A minibinder against the Mycolicibacterium phosphate transport system regulator

The surface covered by the binder was a largely helical face of the phosphate transport system regulator from Mycolicibacterium. It combined a nonpolar patch with a charged stretch rich in arginine. The binder was a minibinder of 85 residues, and a script chose its edits, applying each to the top-ranked sequence so far, the working design. All structures and changes in binding described here came from computation, not from measurement.

The target sequence was: MRTEFHERLDALTTEASAMCALAASVMRHANTALLRTDEFDSAAMQSELSDLHARNRHLERSALVTLACEAPVASDLRFVVTALHIGADADRMGDLADHVARVVERRHPEPVVTDAVSGYFIKMGRNVVDLAEAAAGMVLDGDTARADQIRETDEFVNELHRRLFAVLMSPDWDGGVQRAVDLILLGRFYERFGDHAKGIANRIVFRTTGISPLRSDTDS

The starting binder was: MKGMTLKELIEILKKAVKKLKKAGVPPITIFAFVFYNLNKYEKDNRVTNDDKEPDKILVSALEEVVEDDDELQEFAEKVKDFLLQ

Here is the predicted structure of the unmutated complex.
Amino acid sequence: MRTEFHERLDALTTEASAMCALAASVMRHANTALLRTDEFDSAAMQSELSDLHARNRHLERSALVTLACEAPVASDLRFVVTALHIGADADRMGDLADHVARVVERRHPEPVVTDAVSGYFIKMGRNVVDLAEAAAGMVLDGDTARADQIRETDEFVNELHRRLFAVLMSPDWDGGVQRAVDLILLGRFYERFGDHAKGIANRIVFRTTGISPLRSDTDS
Amino acid sequence: MKGMTLKELIEILKKAVKKLKKAGVPPITIFAFVFYNLNKYEKDNRVTNDDKEPDKILVSALEEVVEDDDELQEFAEKVKDFLLQ
């Protein structure tokens, strides 16, 4: 009974970790769409995105069955709630990657990313995938020591995002209005994807320590 | 920015838009500035669960900041159409 219940909790955690890794894979496809459009496999990306959404629905049902059929104590409830939140974050990360591909489709056949900004998107794309993969590992092993590196990588993504906007806010911007709007949207999608990955890491810290960043929010 | 309400930020940005227009700053540059600050505010005040619609909050704020400028409104519509469709 108790051993069987812990096996159910482990299965939820393993699935949540797999969903984070799948979200990273969906974003890798989106990065290819944006930066190497001729190599983009739209069918493969849509299949993975569909799988991610289906996995989230299954995770939600499995969590409900676990809570309805078991008698969880407070710490067990925290595990289930954490898995549900992680699944939701991974699901949203997949949708953000899909938005990146949609921006590319709207401009097709013209490229969205020009040489002036390609370095920012190469780096943002690589680092947000790294964040999602690091978060997936952290979900699985519970190792909160990874949180510092995840925070630093997220800060680097936020810096790249700021520098992108500095280019767009320059009076010398000559890429045109539509491209500027597309790049503004892309910047938000990458920043939000990274933020969800960091949020997953924060949930693991909370699950392990019981301390939420929001609980210590007394504004001093 | 700490302790600042969204309404207060919108009023500050409205004033900034007027000054930047008088200074001859291109409309797309003004829009990028407005978007960046609203996006940062939304990020800094983001609720932990993402079941909310942060895109709706961002678009609503954008529309209010630019409500008196036809060209900036066009840019806001492009963002709205993508995010909320």
């Amino acid at each position: 009974m108790r051993t069987e219940f812990h096996e159910r909790l482990d299965a939820l955690t393993t699935e949540a970790s797999a969903m984070c890794a799948l979200a990273a894979s969906v974003m890798r496809h989106a990065n290819t769409a944006l930066l190497r459009t001729d190599e983009f496999d739209s069918a493969a990306m849509q299949s993975e995105l569909s799988d991610l959404h289906a996995r989230n629905r299954h995770l939600e049902r499995s969590a409900l069955v676990t809570l309805a059929c078991e008698a969880p104590v407070a710490s067990d409830l925290r595990f289930v709630v954490t898995a549900l939140h992680i699944g939701a974050d991974a699901d949203r990360m997949g949708d953000l990657a899909d938005h990146v591909a949609r921006v590319v489709e709207r401009r097709h056949p013209e490229p969205v990313v020009t040489d002036a900004v390609s370095g920012y998107f190469i780096k943002m794309g690589r680092n947000v995938v790294d964040l999602a993969e690091a978060a997936a590992g952290m979900v699985l092993d519970g190792d909160t020591a990874r949180a510092d590196q995840i925070r630093e990588t997220d800060e680097f993504v936020n810096e790249l995002h700021r520098r992108l906007f500095a280019v767009l806010m320059s009076p010398d911007w000559d890429g045109g209005v539509q491209r500027a709007v597309d790049l503004i949207l892309l910047g938000r999608f990458y920043e939000r994807f990274g933020d969800h990955a960091k949020g997953i890491a924060n949930r693991i810290v909370f699950r392990t320590t019981g301390i939420s960043p929001l609980r210590s929010d007394t504004d001093s | 920015m700490k302790g600042m309400t969204l309404k207060e930020l919108i009023e500050i940005l409205k004033k900034a838009v007027k000054k930047l227009k008088k200074a001859g700053v291109p409309p797309i540059t003004i829009f990028a500035f407005v978007f960046y600050n609203l996006n940062k505010y939304e990020k800094d005040n983001r609720v932990t669960n993402d079941d909310k619609e942060p895109d709706k909050i961002l678009v609503s704020a954008l529309e209010e900041v630019v409500e008196d400028d036809d060209e900036l409104q066009e840019f806001a519509e492009k963002v709205k159409d993508f995010l909320l469709q």

In the starting model, the binder's second helix lay across target Phe165, Met169 and Ile184. Its third helix and the loop before it faced target Arg92, Arg188 and Arg192, while its fourth helix rested against target Val181, Leu185 and Phe189.

We began with Phe82Thr, in the binder's fourth helix, and predicted binding was essentially unchanged. The phenylalanine had spread across target His99, Arg102, Val103, Arg106, Leu185 and Phe189, with a backbone hydrogen bond to Arg102. Threonine retained the packing on Leu185 and Phe189 and hydrogen bonded to Arg106. That bond, along with new polar contacts from binder Asn49 and Asp51, may have offset the missing ring. The starting sequence remained the working design.

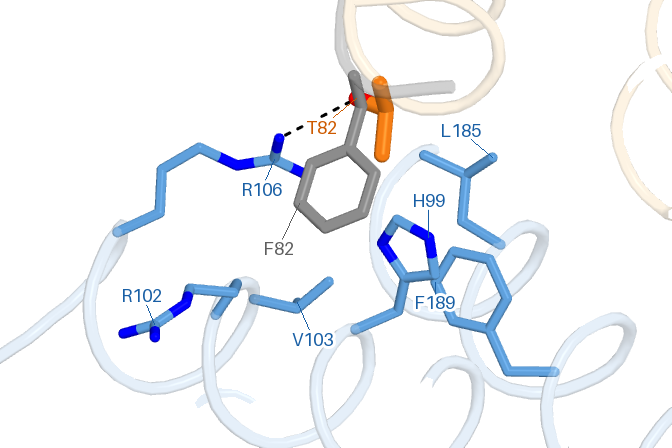
Phe82Thr is shown with the old side chain in gray, the new one in orange, and target residues, including Arg106, Leu185 and Phe189, in blue. These views use one predicted model apiece and draw its polar contacts as dashes; only those that persist from model to model count as bonds in the text.

The next round tried Asn49Asp, in the loop before the third helix, and it ranked about level with the working design. Asparagine had no lasting contact with the target, whereas aspartate formed a salt bridge with target Arg203. Exposed charges pay for pairing by giving up water, which could explain the lack of benefit. The edit was not kept.

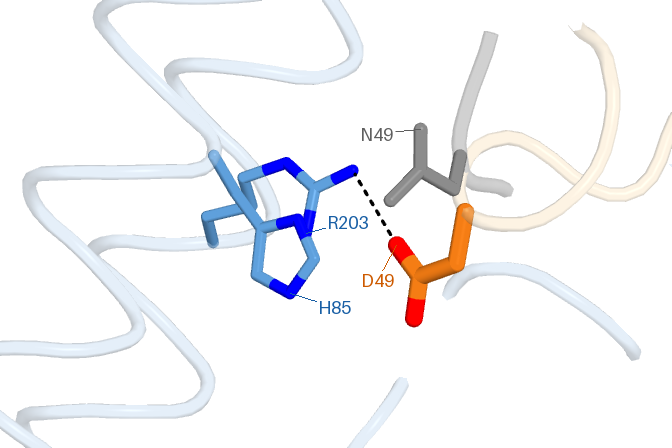
Asn49Asp is shown with target His85 and Arg203.

Phe82Leu was predicted to weaken binding and was set aside. Of the phenylalanine's partners, leucine touched only target Arg106 and Leu185, and binder Phe35 also lost its packing on target Arg188. Leucine could not offer threonine's hydrogen bond, but the contacts did not settle why it fared worse.

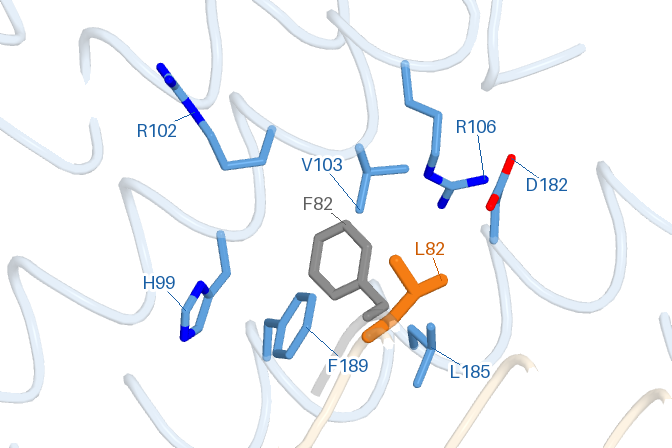
Phe82Leu is shown with target residues including Arg102, Arg106, Leu185 and Phe189.

Phe33Leu, in the second helix, had a neutral predicted effect. Both side chains lay against target Met169, suggesting that an aliphatic group could serve this contact as well as a ring. Binder Asp55 lost its salt bridge to target Arg192, and the working design stayed as it was.

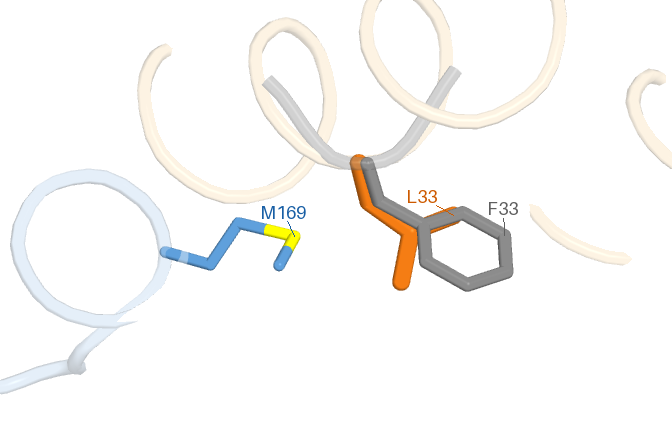
Phe33Leu is shown with target Met169.

With Phe82Asn, predicted binding was again about the same. Asparagine gave up most of the ring's packing but still touched target Leu185 and, like threonine, hydrogen bonded to Arg106. Neighboring binder Leu83 picked up a contact with target Arg188. The site evidently tolerated a small polar residue, though phenylalanine was retained.

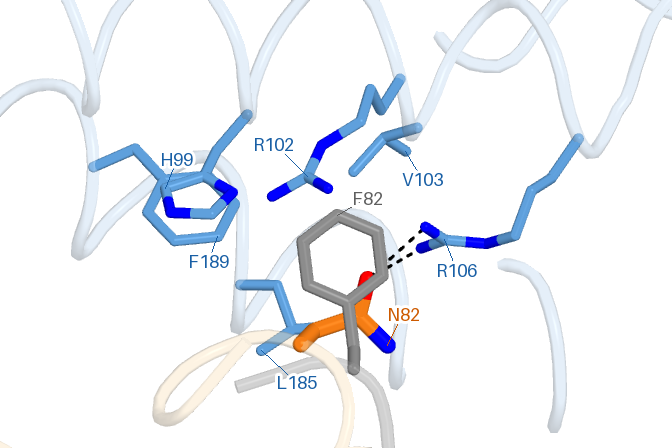
Phe82Asn is shown with target residues including Arg106 and Leu185.

Phe35Leu, in the second helix, sharply reduced predicted binding and was discarded. The ring had packed against target Phe165, Ile184 and Arg188, while leucine reached only Ile184. The binder also shifted, and its Ile28, Thr29 and Phe31 lost contact with target Ala180, Met169 and Ile184, respectively. Position 35 therefore seemed to help seat the helix.

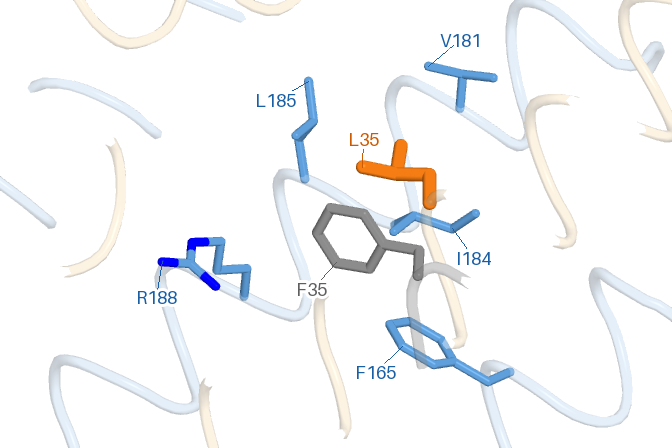
Phe35Leu is shown with target residues including Phe165, Ile184 and Arg188.

Pro54Arg, in the third helix, ranked neither better nor worse. Proline had only grazed target Arg188 and Arg192. Arginine packed against Arg192 but brought positive charges together, so attraction and repulsion may have cancelled. Binder Glu42 also traded its salt bridge with target Arg188 for one with Arg192. Proline stayed for the next round.

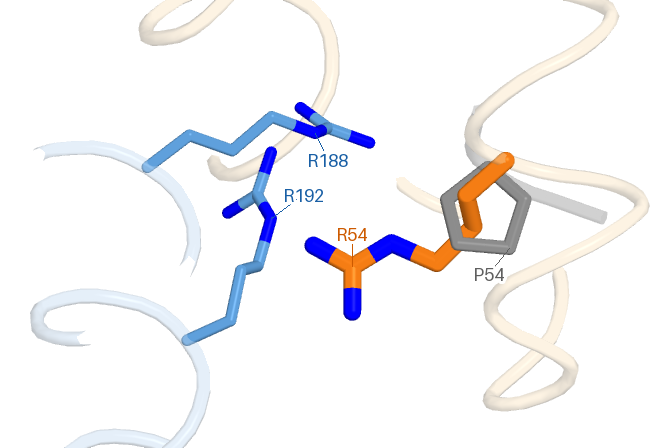
Pro54Arg is shown with target Arg188 and Arg192.

Lys2Arg, in the loop at the binder's amino terminus, left predicted binding unchanged and was not adopted. Neither residue made a persistent contact with the target. Even so, target Arg192 switched partners from binder Asp55 to Glu42, a caution against reading much into such distant rearrangements.

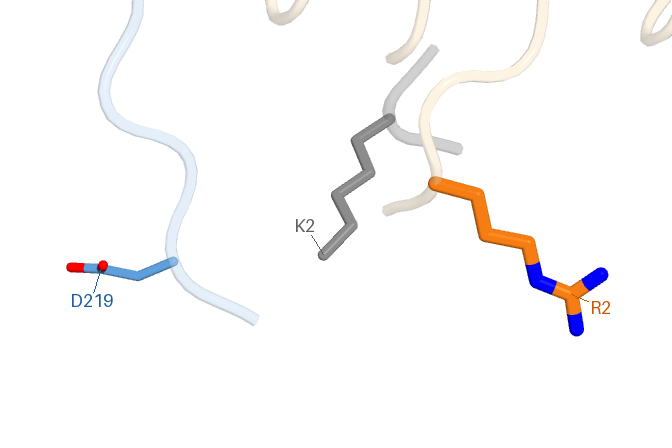
Lys2Arg is shown with target Asp219.

For Phe35His, the predicted effect was strongly negative. Histidine held on to target Ile184 but lost Phe165 and Arg188, and binder Asp55 lost its bridge to target Arg192. Its smaller, more polar ring was apparently a poor substitute on this nonpolar patch, so phenylalanine stayed.

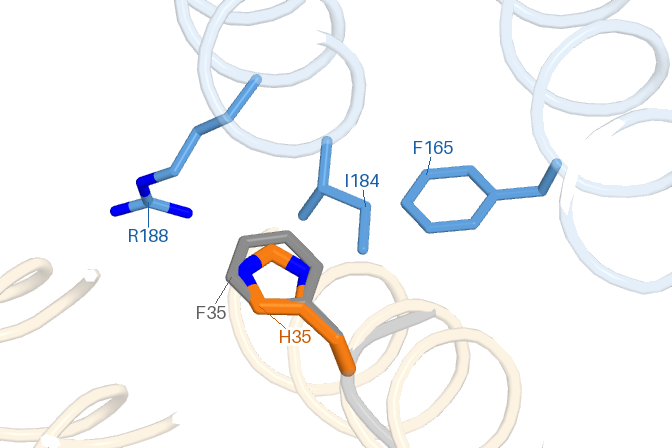
Phe35His is shown with target Phe165, Ile184 and Arg188.

Tyr36Arg, one position along the helix, made no clear difference to predicted binding. Tyrosine had rested on target Arg162 and Phe165, while arginine rested on Phe165 and Met169. Its long aliphatic stem plausibly replaced some of the ring's packing. Several salt bridges rearranged elsewhere, and the edit was not carried forward.

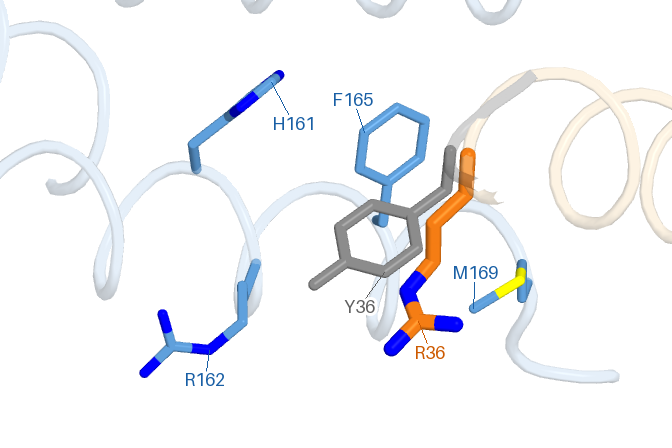
Tyr36Arg is shown with target His161, Arg162, Phe165 and Met169.

Phe35Asp ranked far worse than the working design and was dropped. Aspartate formed a salt bridge with target Arg188 but lost the packing on Phe165 and Ile184. The binder moved, separating its Ile28 from target Val177 and its Phe33 from target Met169, and binder Glu42 lost its own bridge to Arg188. A complementary charge apparently could not make up for the lost nonpolar surface.

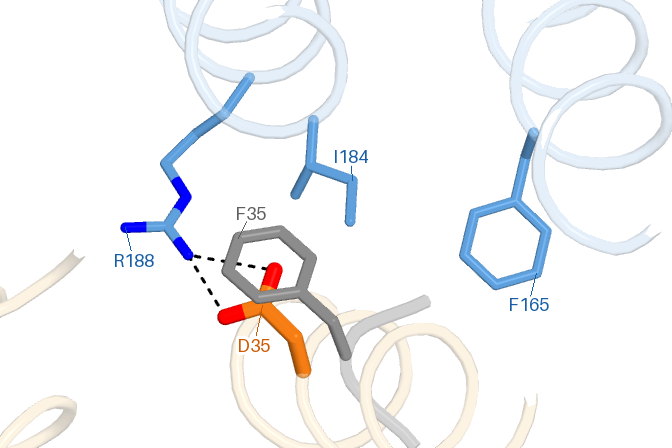
Phe35Asp is shown with target Phe165, Ile184 and Arg188.

Phe82Ala left the ranking about where it was, so it was not kept. Alanine touched only target Leu185, while binder Asp51 gained interactions with target Arg192 and His196. The ring's broad footprint thus seemed largely dispensable. Since alanine had no side-chain hydrogen bond either, the absence of one could not by itself explain leucine's poorer result here.

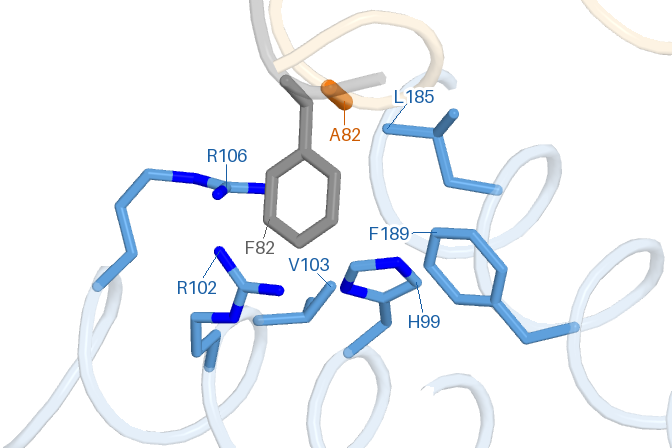
Phe82Ala is shown with target residues including Arg106, Leu185 and Phe189.

Thr29Ala, in the second helix, improved predicted binding and entered the working design. Threonine and alanine both packed on target Met169, and target Arg192 again switched from binder Asp55 to Glu42, so the contacts offered no clear explanation. Alanine favors helices more than threonine does and places no hydroxyl beside the methionine, either of which might have helped.

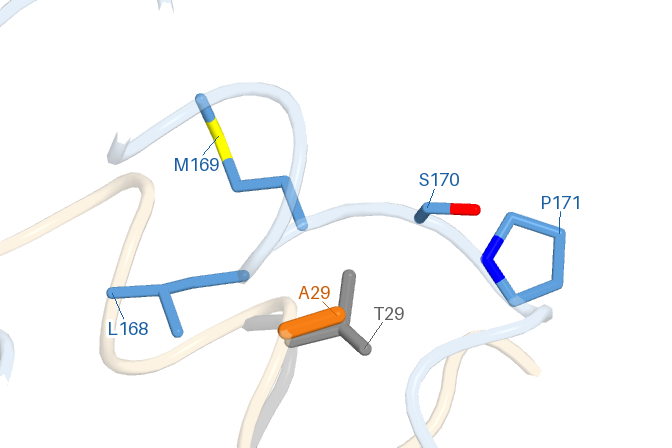
Thr29Ala is shown with target Leu168, Met169, Ser170 and Pro171.

On that background, Lys78Tyr in the fourth helix had no appreciable predicted effect. Lysine had packed on target Val181. Tyrosine kept that contact, extended to Arg106, Gln178, Asp182 and Leu185, and hydrogen bonded to Gln178 and Asp182. Why the broader footprint brought no advantage was unclear, and lysine remained.

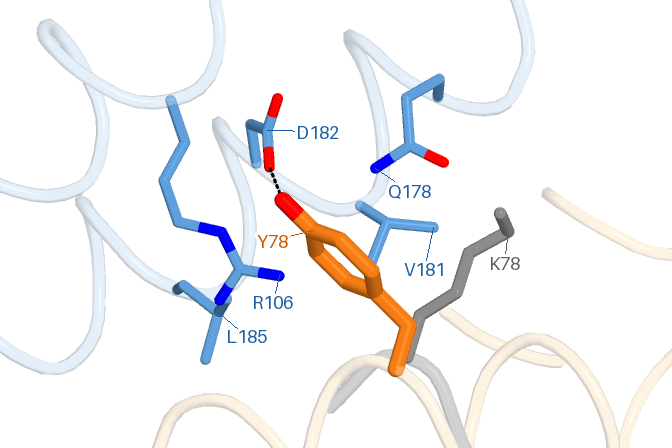
Lys78Tyr is shown with target Arg106, Gln178, Val181, Asp182 and Leu185.

Pro54Leu was predicted to strengthen binding, and it joined Thr29Ala in the working design. Like proline, leucine only brushed target Arg188 and Arg192. The new packing appeared nearby, with binder Asn49 against target His196 and binder Asp51 against Leu96 and His196. Replacing proline may have let this segment settle differently. Arginine had also removed the proline, without benefit, so leucine's lack of charge may have mattered too.

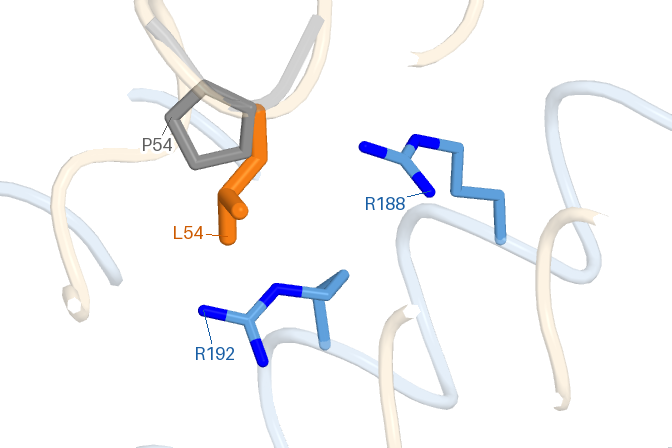
Pro54Leu is shown with target Arg188 and Arg192.

Phe35Met ranked about the same as this working design and was not adopted. Methionine kept target Ile184 and lost Phe165 and Arg188, just as leucine and histidine had, so those losses alone could not account for their large penalties. Its flexible, nonpolar chain may have fitted the space more easily. Binder Lys43 also gained a salt bridge to target Asp154, and the binder now carried two edits absent from the earlier tests, which complicated the comparison.

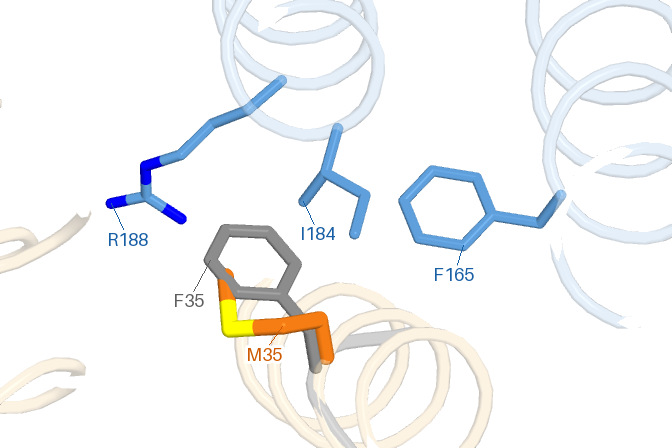
Phe35Met is shown with target Phe165, Ile184 and Arg188.

Asn49Asp came up again, and predicted binding was once more unchanged. By now asparagine hydrogen bonded to target Asp89, packed on His196 and made a backbone hydrogen bond to Arg92. Aspartate preserved the backbone bond and bridged to Arg203, but it lost the His196 packing and placed a negative charge near Asp89. These effects plausibly balanced, and asparagine stayed.

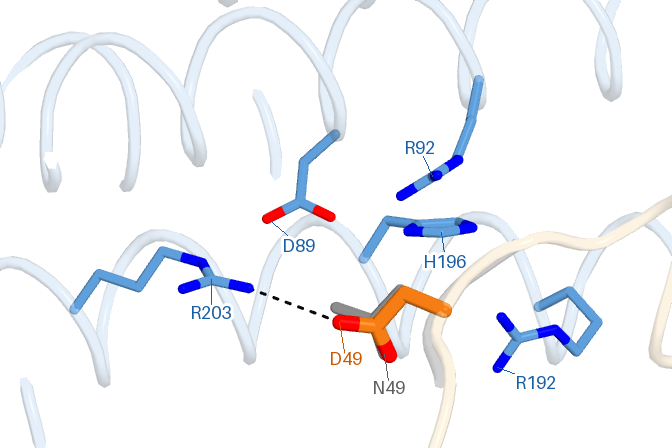
Asn49Asp is shown with target Asp89, Arg92, Arg192, His196 and Arg203.

With Phe35Asn, predicted binding was greatly reduced, and the edit was rejected. Asparagine touched only target Ile184, and binder Tyr36, Asn39 and Asn49 lost contacts with target His161, Glu191 and His196, respectively. Because methionine had been tolerated on this same background, the short, polar side chain seemed the likely cause.

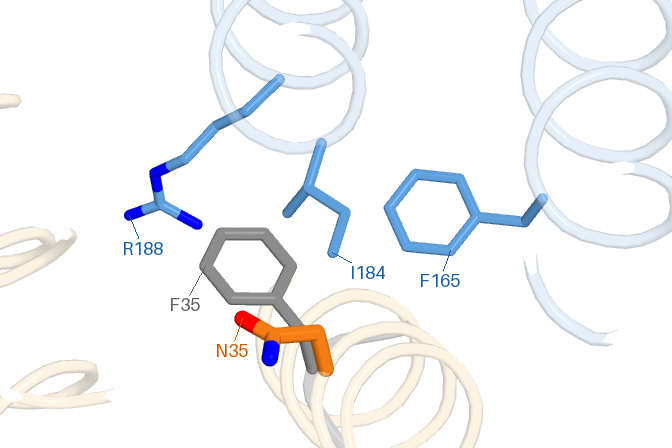
Phe35Asn is shown with target Phe165, Ile184 and Arg188.

The best design overall carried Thr29Ala and Pro54Leu. It ranked far better than the start, and its interface was predicted with confidence.

Its sequence was: MKGMTLKELIEILKKAVKKLKKAGVPPIAIFAFVFYNLNKYEKDNRVTNDDKELDKILVSALEEVVEDDDELQEFAEKVKDFLLQ

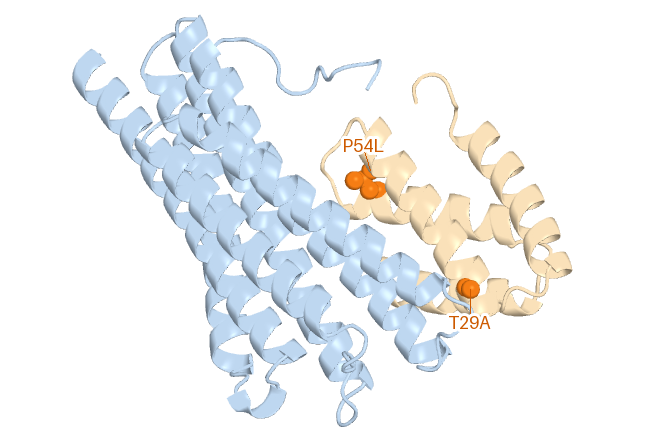
The final complex is shown with the target in pale blue, the binder in pale orange, and the side chains that differ from the start as orange spheres.

Taken together, the predictions favored a large nonpolar side chain at binder position 35, facing target Phe165, Ile184 and Arg188. Phenylalanine served there and methionine was tolerated, while leucine, histidine, aspartate and asparagine were the residues to avoid. Beside target Met169, the predictions preferred alanine to threonine at position 29 and accepted phenylalanine or leucine at 33. At position 54, near target Arg188 and Arg192, they favored leucine over proline, with no gain from arginine.

Binder Ile28, Phe31, Val79 and Leu83 supplied further nonpolar packing, and Glu42, Asp51 and Asp55 paired with the target's arginines, although none of these was tested by an edit. Position 82 accepted phenylalanine, threonine, asparagine or alanine, but leucine was disfavored. A larger footprint at 78 or an added salt bridge at 49 brought no predicted benefit. What the predictions favored for this target was a well-seated second helix on the nonpolar patch, with an uncharged, helix-friendly residue at position 54 beside the arginines.